# Fitting an antibody to an arginine-rich loop and helix

Arginine poses a double problem for a binder: its charged tip needs polar partners, while its hydrocarbon stem suits nonpolar packing. This site on a DUF2635 domain-containing protein from Enterobacterales mixes arginines with proline, methionine and phenylalanine across a loop and a helix. The binder is an antibody Fv. All structures and binding effects here are computed, not measured.

Target sequence: MFVVPAPERAVREPNSMRMLPDSGAWVPRNAFWLRRLRFKDVLEIPPPSKPAATRQTSAPAALSKQESSS

Starting design: VH: DVQLQQSGAELVRPGASVKLSCKASGYTFTDNYMHWVKQTPVHGLEWIGAIYPDDGSTAYSQKFKGKATKTADKSSSTAYMELRSLTSEDSAVYYCTINPAGSPPLDYWGQGTLVTVSS VL: DIVMTQSPKSMSMSVGERVTLSCKASENINNFLSWYQQKPEQSPKLLIYGASKRFTGVPDRFTGSGSATDFTLTLSSVQAEDLADYYCGQSYNYPFTFGAGTKLELK

Modelled complex:
Amino acid sequence: MFVVPAPERAVREPNSMRMLPDSGAWVPRNAFWLRRLRFKDVLEIPPPSKPAATRQTSAPAALSKQESSS
Amino acid sequence: DVQLQQSGAELVRPGASVKLSCKASGYTFTDNYMHWVKQTPVHGLEWIGAIYPDDGSTAYSQKFKGKATKTADKSSSTAYMELRSLTSEDSAVYYCTINPAGSPPLDYWGQGTLVTVSS
Amino acid sequence: DIVMTQSPKSMSMSVGERVTLSCKASENINNFLSWYQQKPEQSPKLLIYGASKRFTGVPDRFTGSGSATDFTLTLSSVQAEDLADYYCGQSYNYPFTFGAGTKLELK
Repeated sequence: MFVVPAPERAVREPNSMRMLPDSGAWVPRNAFWLRRLRFKDVLEIPPPSKPAATRQTSAPAALSKQESSS
Repeated sequence: DVQLQQSGAELVRPGASVKLSCKASGYTFTDNYMHWVKQTPVHGLEWIGAIYPDDGSTAYSQKFKGKATKTADKSSSTAYMELRSLTSEDSAVYYCTINPAGSPPLDYWGQGTLVTVSS
Repeated sequence: DIVMTQSPKSMSMSVGERVTLSCKASENINNFLSWYQQKPEQSPKLLIYGASKRFTGVPDRFTGSGSATDFTLTLSSVQAEDLADYYCGQSYNYPFTFGAGTKLELK
């Protein structure tokens, strides 16, 4: 999942000890990150566009739209 | 009412080891980073390292690698720091302090443990 | 390591005066700057975090400001109970680092 810090929050990943950037990062859906979502320390957002010109047709992400279902 | 209760003062000889403790209450022990900080008149406040008690992940300041070892016991909500091969330079007040996994500041501090290394 | 430089080293003030303490980081730490108060024989206490946010129970006379590398702590009207050492500390990158402190004294 792709996440950003919520307003006024800052999250450090325990294994790498790296700060989650303000621009966000891809993170695994593990217990640590699911807690950050539950406590609203991070927000799950659509990932920023990549150089996907060659892969845009296969970019299922935000477009997969089946999505919103919950 | 977050509380960090540290173990009592230590008077130890050079070359010995000491194990300091920090018992936590009033918050989720496993979802807060536990930090250790050394204070001396000469160097002021120095960060030693951190542990994330949920999975035991650690980080150490380069200066304290090989000197300090941190552990945490989830069942007792207690963090430990062992200092080995003590010298007079290890004489200091040692604090435990925490930050929540989703928040940046060291918001609560223990009362400190005085370690005196006497030759 | 990020070096935190505090000034002045000490300051003597009268009750009711305005005090401004300085903290400078050797590299950009965004707003990951905290201010701590330490009284004799006590542990540090968090006053300000996120450069400008007061911690729970901290009086309104304490104001933090600044970003990136230059930060200030302002005490709008010094009280006798504010006699202490004041430290800044960054929590942007490990190792966390602290300034050498400013000692606030009353005349």

H: and L: mark the binder's heavy and light chains, and unprefixed residues belong to the target. Numbering is sequential along each chain. Each trial is compared with the parent sequence, the best design so far.

## The heavy-chain loops

Trial 1. What happens when H:Y33P in CDR-H1, H:A101F in CDR-H3 and L:Y94F in CDR-L3 are combined?

Result: Computed binding goes down sharply, and the parent sequence stays. H:Tyr33 lies against Arg12 and Pro14 and hydrogen-bonds to the Arg12 backbone. H:Ala101 touches Arg36, while L:Tyr94 meets Arg12 and Met17. The variant cannot be placed reliably, so lost ring packing or crowding near Arg36 are only possible explanations.

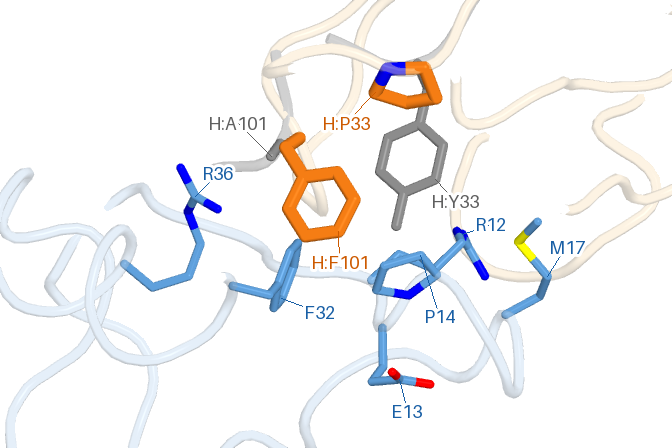
H:A101F and H:Y33P overlaid on the parent pose near Arg12, Pro14 and Arg36, with old side chains gray, new ones orange and target residues blue. Each close-up shows one of several predicted models, with close polar atoms joined by dashes; only those that persist from model to model count as bonds in the text.

Trial 2. How do H:D54E in CDR-H2, H:G102P in CDR-H3 and L:N30S in CDR-L1 fare?

Result: The calculation strongly disfavors them and yields no dependable structure. In the parent sequence, H:Asp54 forms a salt bridge with Arg35, H:Gly102 shares a backbone hydrogen bond with Ala10, and L:Asn30 grazes Asp22. Proline restricts the backbone and lacks an amide hydrogen, which may upset the pairing with Ala10.

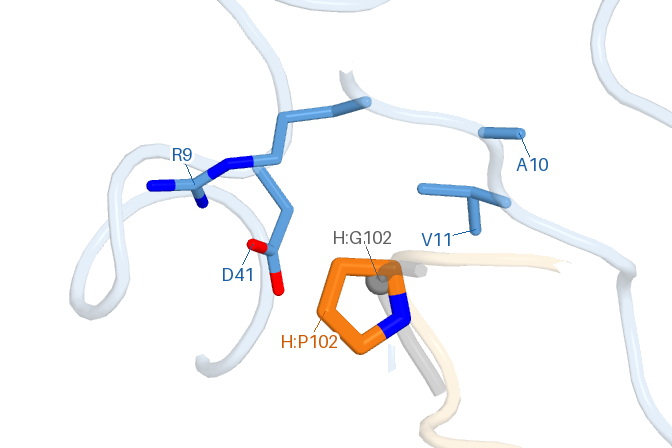
H:G102P overlaid on the parent pose beside Arg9, Ala10, Val11 and Asp41.

## CDR-H2 and CDR-L2

Trial 3. What follows from H:Y52H, H:D55P and H:S57V, all in CDR-H2?

Result: This variant is expected to be a much weaker binder. H:Tyr52 rests on Pro14 and Phe32 and hydrogen-bonds to Arg35. H:Ser57 touches Pro14 and hydrogen-bonds to Asn15, while H:Asp55 only skims those two. The new contacts are uncertain, but a smaller ring, a stiffer loop and a missing hydroxyl could each disturb this patch.

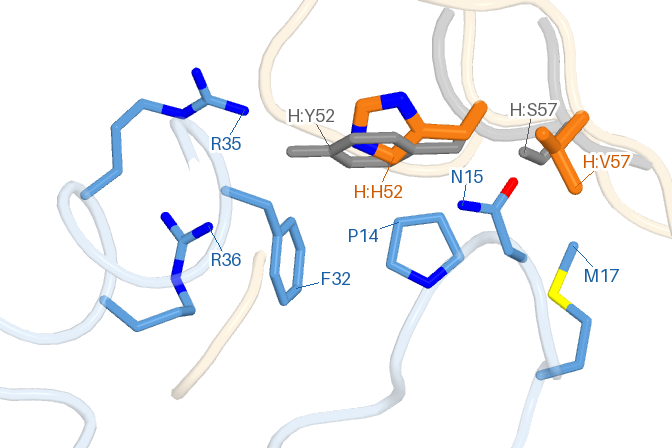
H:S57V and H:Y52H superposed on the parent pose near Pro14, Asn15, Phe32 and Arg35.

Trial 4. What does H:S57V do alongside L:K53N in CDR-L2?

Result: The pair underperforms badly in silico, with no settled binding geometry. Valine has no side-chain hydrogen bond to offer Asn15, and asparagine removes the positive charge that L:Lys53 holds against Glu8. Either loss might matter.

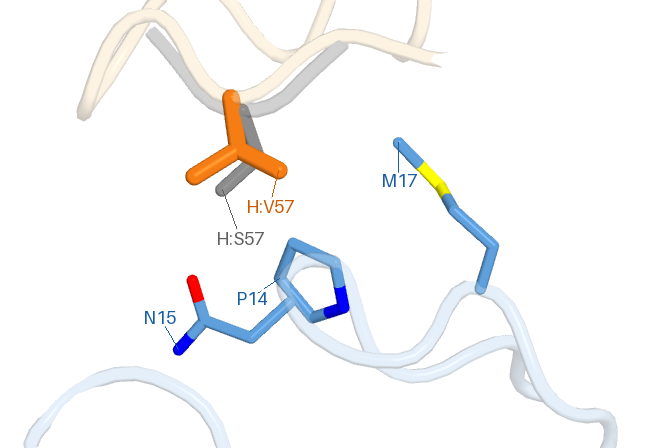
H:S57V overlaid on the parent pose beside Pro14, Asn15 and Met17.

Trial 5. What about aromatics at the same positions, H:S57W and L:K53Y?

Result: Computed binding falls steeply, and the placement is again unreliable. Tryptophan may be too large for the serine's spot by Pro14 and Asn15, while tyrosine cannot complement the charge of Glu8.

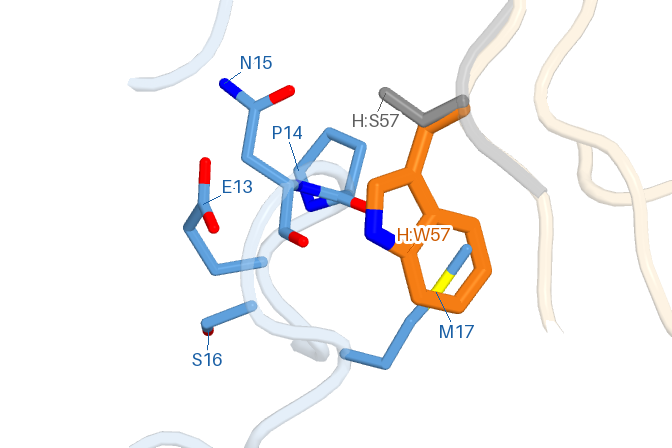
H:S57W superposed on the parent pose near Pro14, Asn15 and Met17.

## CDR-H1 and CDR-H3

Trial 6. What does H:Y33E do alone?

Result: It is heavily disfavored by the calculation. Glutamate might seem a natural partner for Arg12, but no trustworthy complex emerges. This single mutation suggests that a negative charge cannot replace the ring's packing against Arg12 and Pro14.

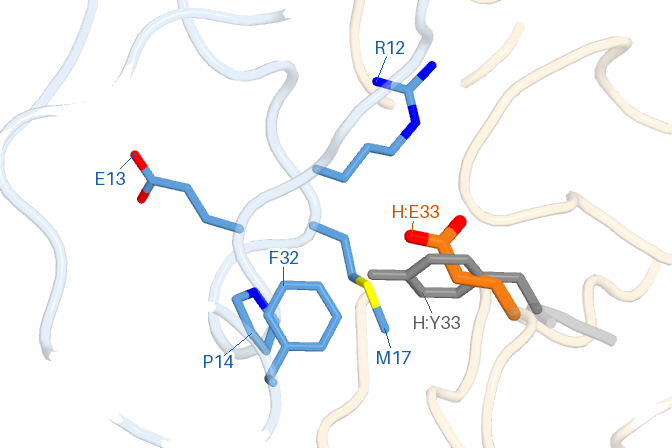
H:Y33E with Arg12, Glu13, Pro14 and Met17.

Trial 7. How does the combination of H:Y33T, H:G102F and L:K53L perform?

Result: A far weaker binder is expected, so the starting design remains the parent sequence. The mutations remove the ring beside Arg12, add bulk where the backbone pairs with Ala10, and delete the charge next to Glu8. Any could contribute, and the variant's own contacts are unresolved.

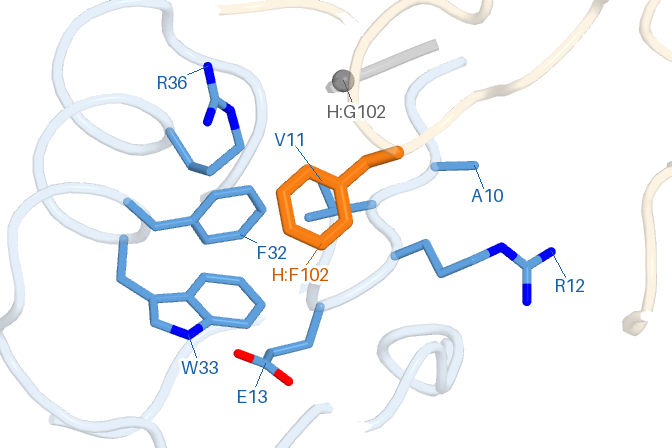
H:G102F overlaid on the parent pose near Ala10, Val11, Arg12 and Trp33.

Trial 8. What is the effect of H:A101T alone?

Result: Computed binding goes up, and H:A101T joins the parent sequence. Alanine touches only Arg36, whereas threonine also reaches Phe32 on the target helix. Its small branched side chain probably fills space that alanine leaves open.

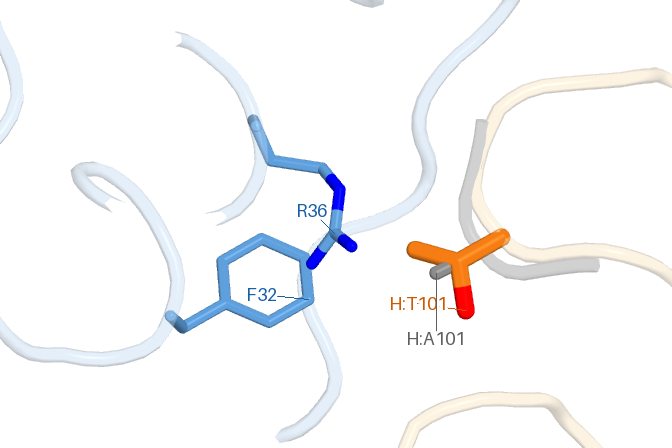
H:A101T beside Phe32 and Arg36.

## Contacts across both chains

Trial 9. What happens when H:S57W accompanies L:F32L in CDR-L1?

Result: The variant underperforms by a wide margin in silico and is dropped. L:Phe32 lies against Ala10 and Met19, a nonpolar patch that leucine may cover less well. No reliable structure tests that idea, and tryptophan could again be crowding Pro14 and Asn15.

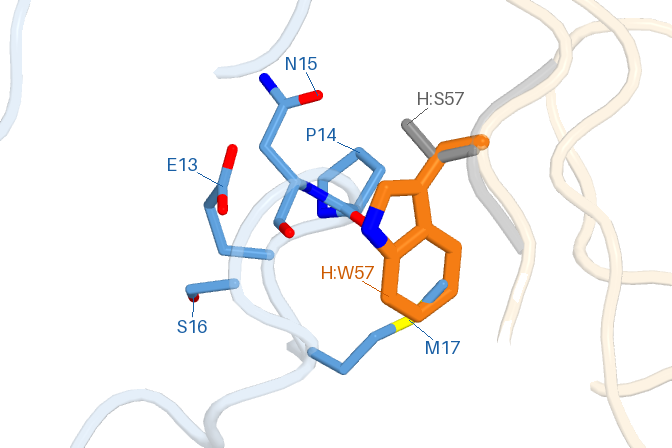
H:S57W laid over the parent pose near Pro14, Asn15, Ser16 and Met17.

Trial 10. How do H:T101P, L:K53N and the CDR-L3 mutation L:F96Y fare together?

Result: The calculation strongly disfavors the set and leaves its contacts undefined. In the parent sequence, H:Thr101 meets Phe32 and Arg36, L:Lys53 now forms a salt bridge with Glu8, and L:Phe96 just brushes Arg12. Losing that salt bridge is one plausible cost, but the three effects cannot be separated.

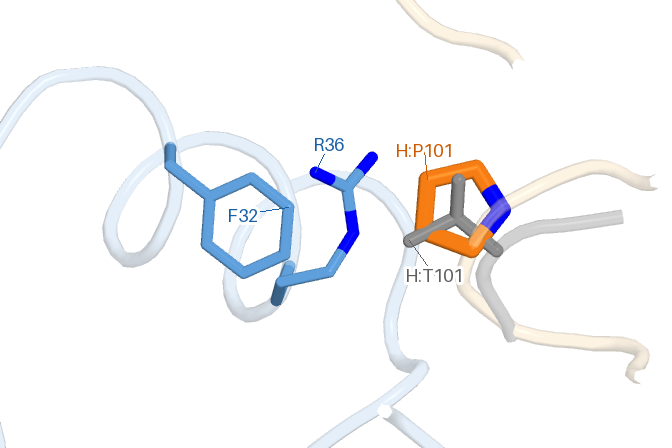
H:T101P beside Phe32 and Arg36.

Trial 11. What comes of H:D31E in CDR-H1 together with H:G102A?

Result: Computed binding drops a long way, although each mutation adds only one carbon. H:Asp31 forms salt bridges with Arg35 and Arg36, and glutamate may misplace the charge. Alanine may hinder the backbone shape that pairs H:Gly102 with Ala10. The modelled complex is too uncertain to decide.

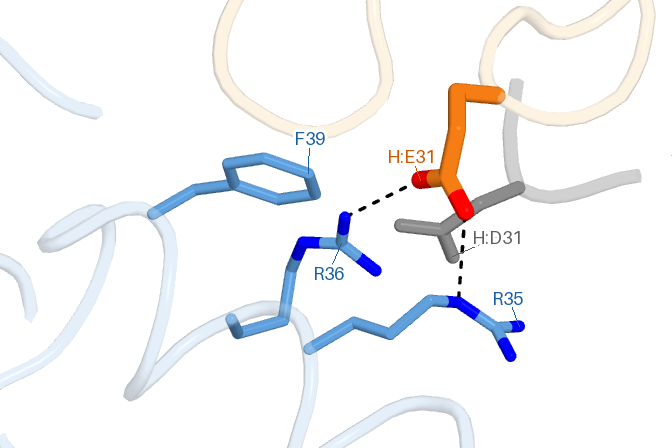
H:D31E with Arg35, Arg36 and Phe39.

Trial 12. What do H:G102D, H:S103A and L:F96L do?

Result: They are expected to give a much weaker binder, with no clear placement on the target. H:Gly102 and H:Ser103 both hydrogen-bond to Ala10 through the backbone, so new side chains might act by reshaping CDR-H3. Leucine could also alter the marginal contact with Arg12.

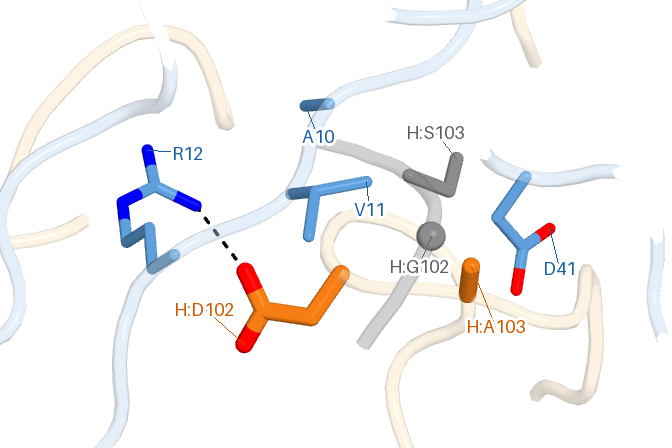
H:G102D and H:S103A near Ala10, Val11, Arg12 and Asp41.

Trial 13. How does H:G102M perform with L:S91T in CDR-L3?

Result: This pair greatly underperforms in silico, leaving the parent sequence unchanged. Both original residues use backbone hydrogen bonds, H:Gly102 to Ala10 and L:Ser91 to Arg12. Extra bulk may obstruct such close approaches, though the variant's geometry is unknown.

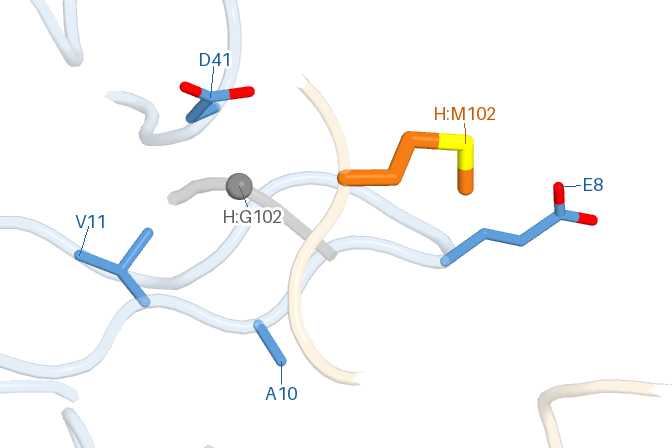
H:G102M overlaid on the parent pose near Glu8, Ala10, Val11 and Asp41.

## Around target Arg12, Pro14 and Arg36

Trial 14. What happens with H:Y33F and H:D55Y?

Result: The pair is favored by the calculation and enters the parent sequence. H:Phe33 gives up the hydrogen bond to the Arg12 backbone but keeps the tyrosine's packing on Arg12, Pro14 and Met17. H:Tyr55 lies against Pro14 and Asn15, which aspartate scarcely reaches, while H:Ser57 loses its packing on Pro14. Aromatic rings stack well on proline, so the added surface may outweigh the losses, but neither mutation is tested alone.

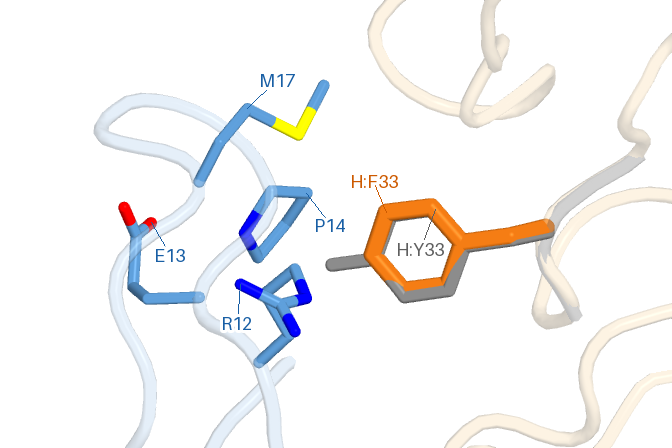
H:Y33F with Arg12, Glu13, Pro14 and Met17.

Trial 15. What follows from H:T101P and H:P105Y in CDR-H3, with L:Y92V in CDR-L3?

Result: The variant outperforms the parent sequence in silico, and all three mutations are kept. H:Pro101 touches Arg36 but gives up Phe32, H:Tyr105 has no persistent target contact, like the proline it replaces, and L:Val92 retains the backbone hydrogen bond to Arg12. These contacts do not explain the gain. H:T101P also appears in trial 10, so the accompanying sequence seems to matter.

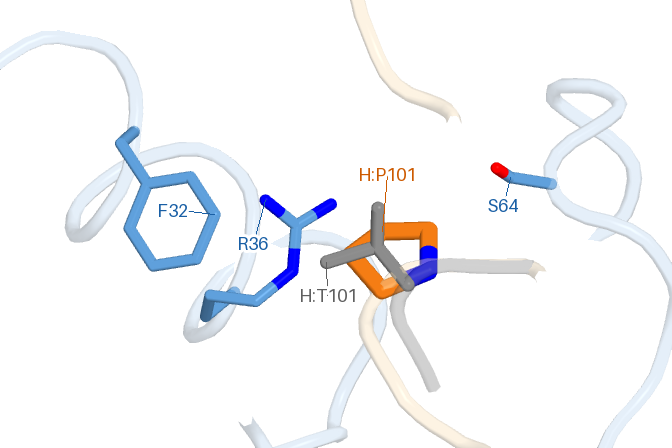
H:T101P near Phe32, Arg36 and Ser64, with the old binder overlaid on the new pose.

## The whole interface

The best design carries H:Y33F, H:D55Y, H:A101P, H:P105Y and L:Y92V. Its interface is confidently modelled, and it is expected to be a much stronger binder than the starting design.

Final design: VH: DVQLQQSGAELVRPGASVKLSCKASGYTFTDNFMHWVKQTPVHGLEWIGAIYPDYGSTAYSQKFKGKATKTADKSSSTAYMELRSLTSEDSAVYYCTINPPGSPYLDYWGQGTLVTVSS VL: DIVMTQSPKSMSMSVGERVTLSCKASENINNFLSWYQQKPEQSPKLLIYGASKRFTGVPDRFTGSGSATDFTLTLSSVQAEDLADYYCGQSVNYPFTFGAGTKLELK

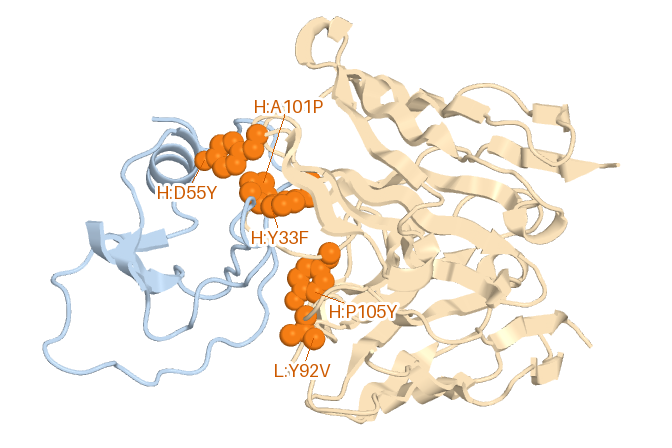
The final complex, with the target pale blue, the binder pale orange and side chains that differ from the start as orange spheres.

The predictions favor aromatic packing along the target loop. H:33 suits tyrosine or phenylalanine, with the hydroxyl apparently dispensable. H:Tyr52 and H:Tyr55 flank Pro14, L:Tyr94 covers Arg12 and Met17, and L:Phe32 covers Ala10 and Met19. At the helix, favored designs keep H:Asp31 against Arg35 and Arg36, H:Asp54 against Arg35, and a compact residue at H:101. Backbone hydrogen bonds complete the interface, from H:Gly102 and H:Ser103 to Ala10 and from L:91 and L:92 to Arg12.

The clearest thing to avoid is glutamate in place of the H:33 ring. Every variant replacing H:Gly102, H:Ser57 or L:Lys53 is also strongly disfavored, though always alongside other mutations. The predictions therefore give tentative support to keeping glycine at H:102, a small polar side chain at H:57 and a positive charge at L:53.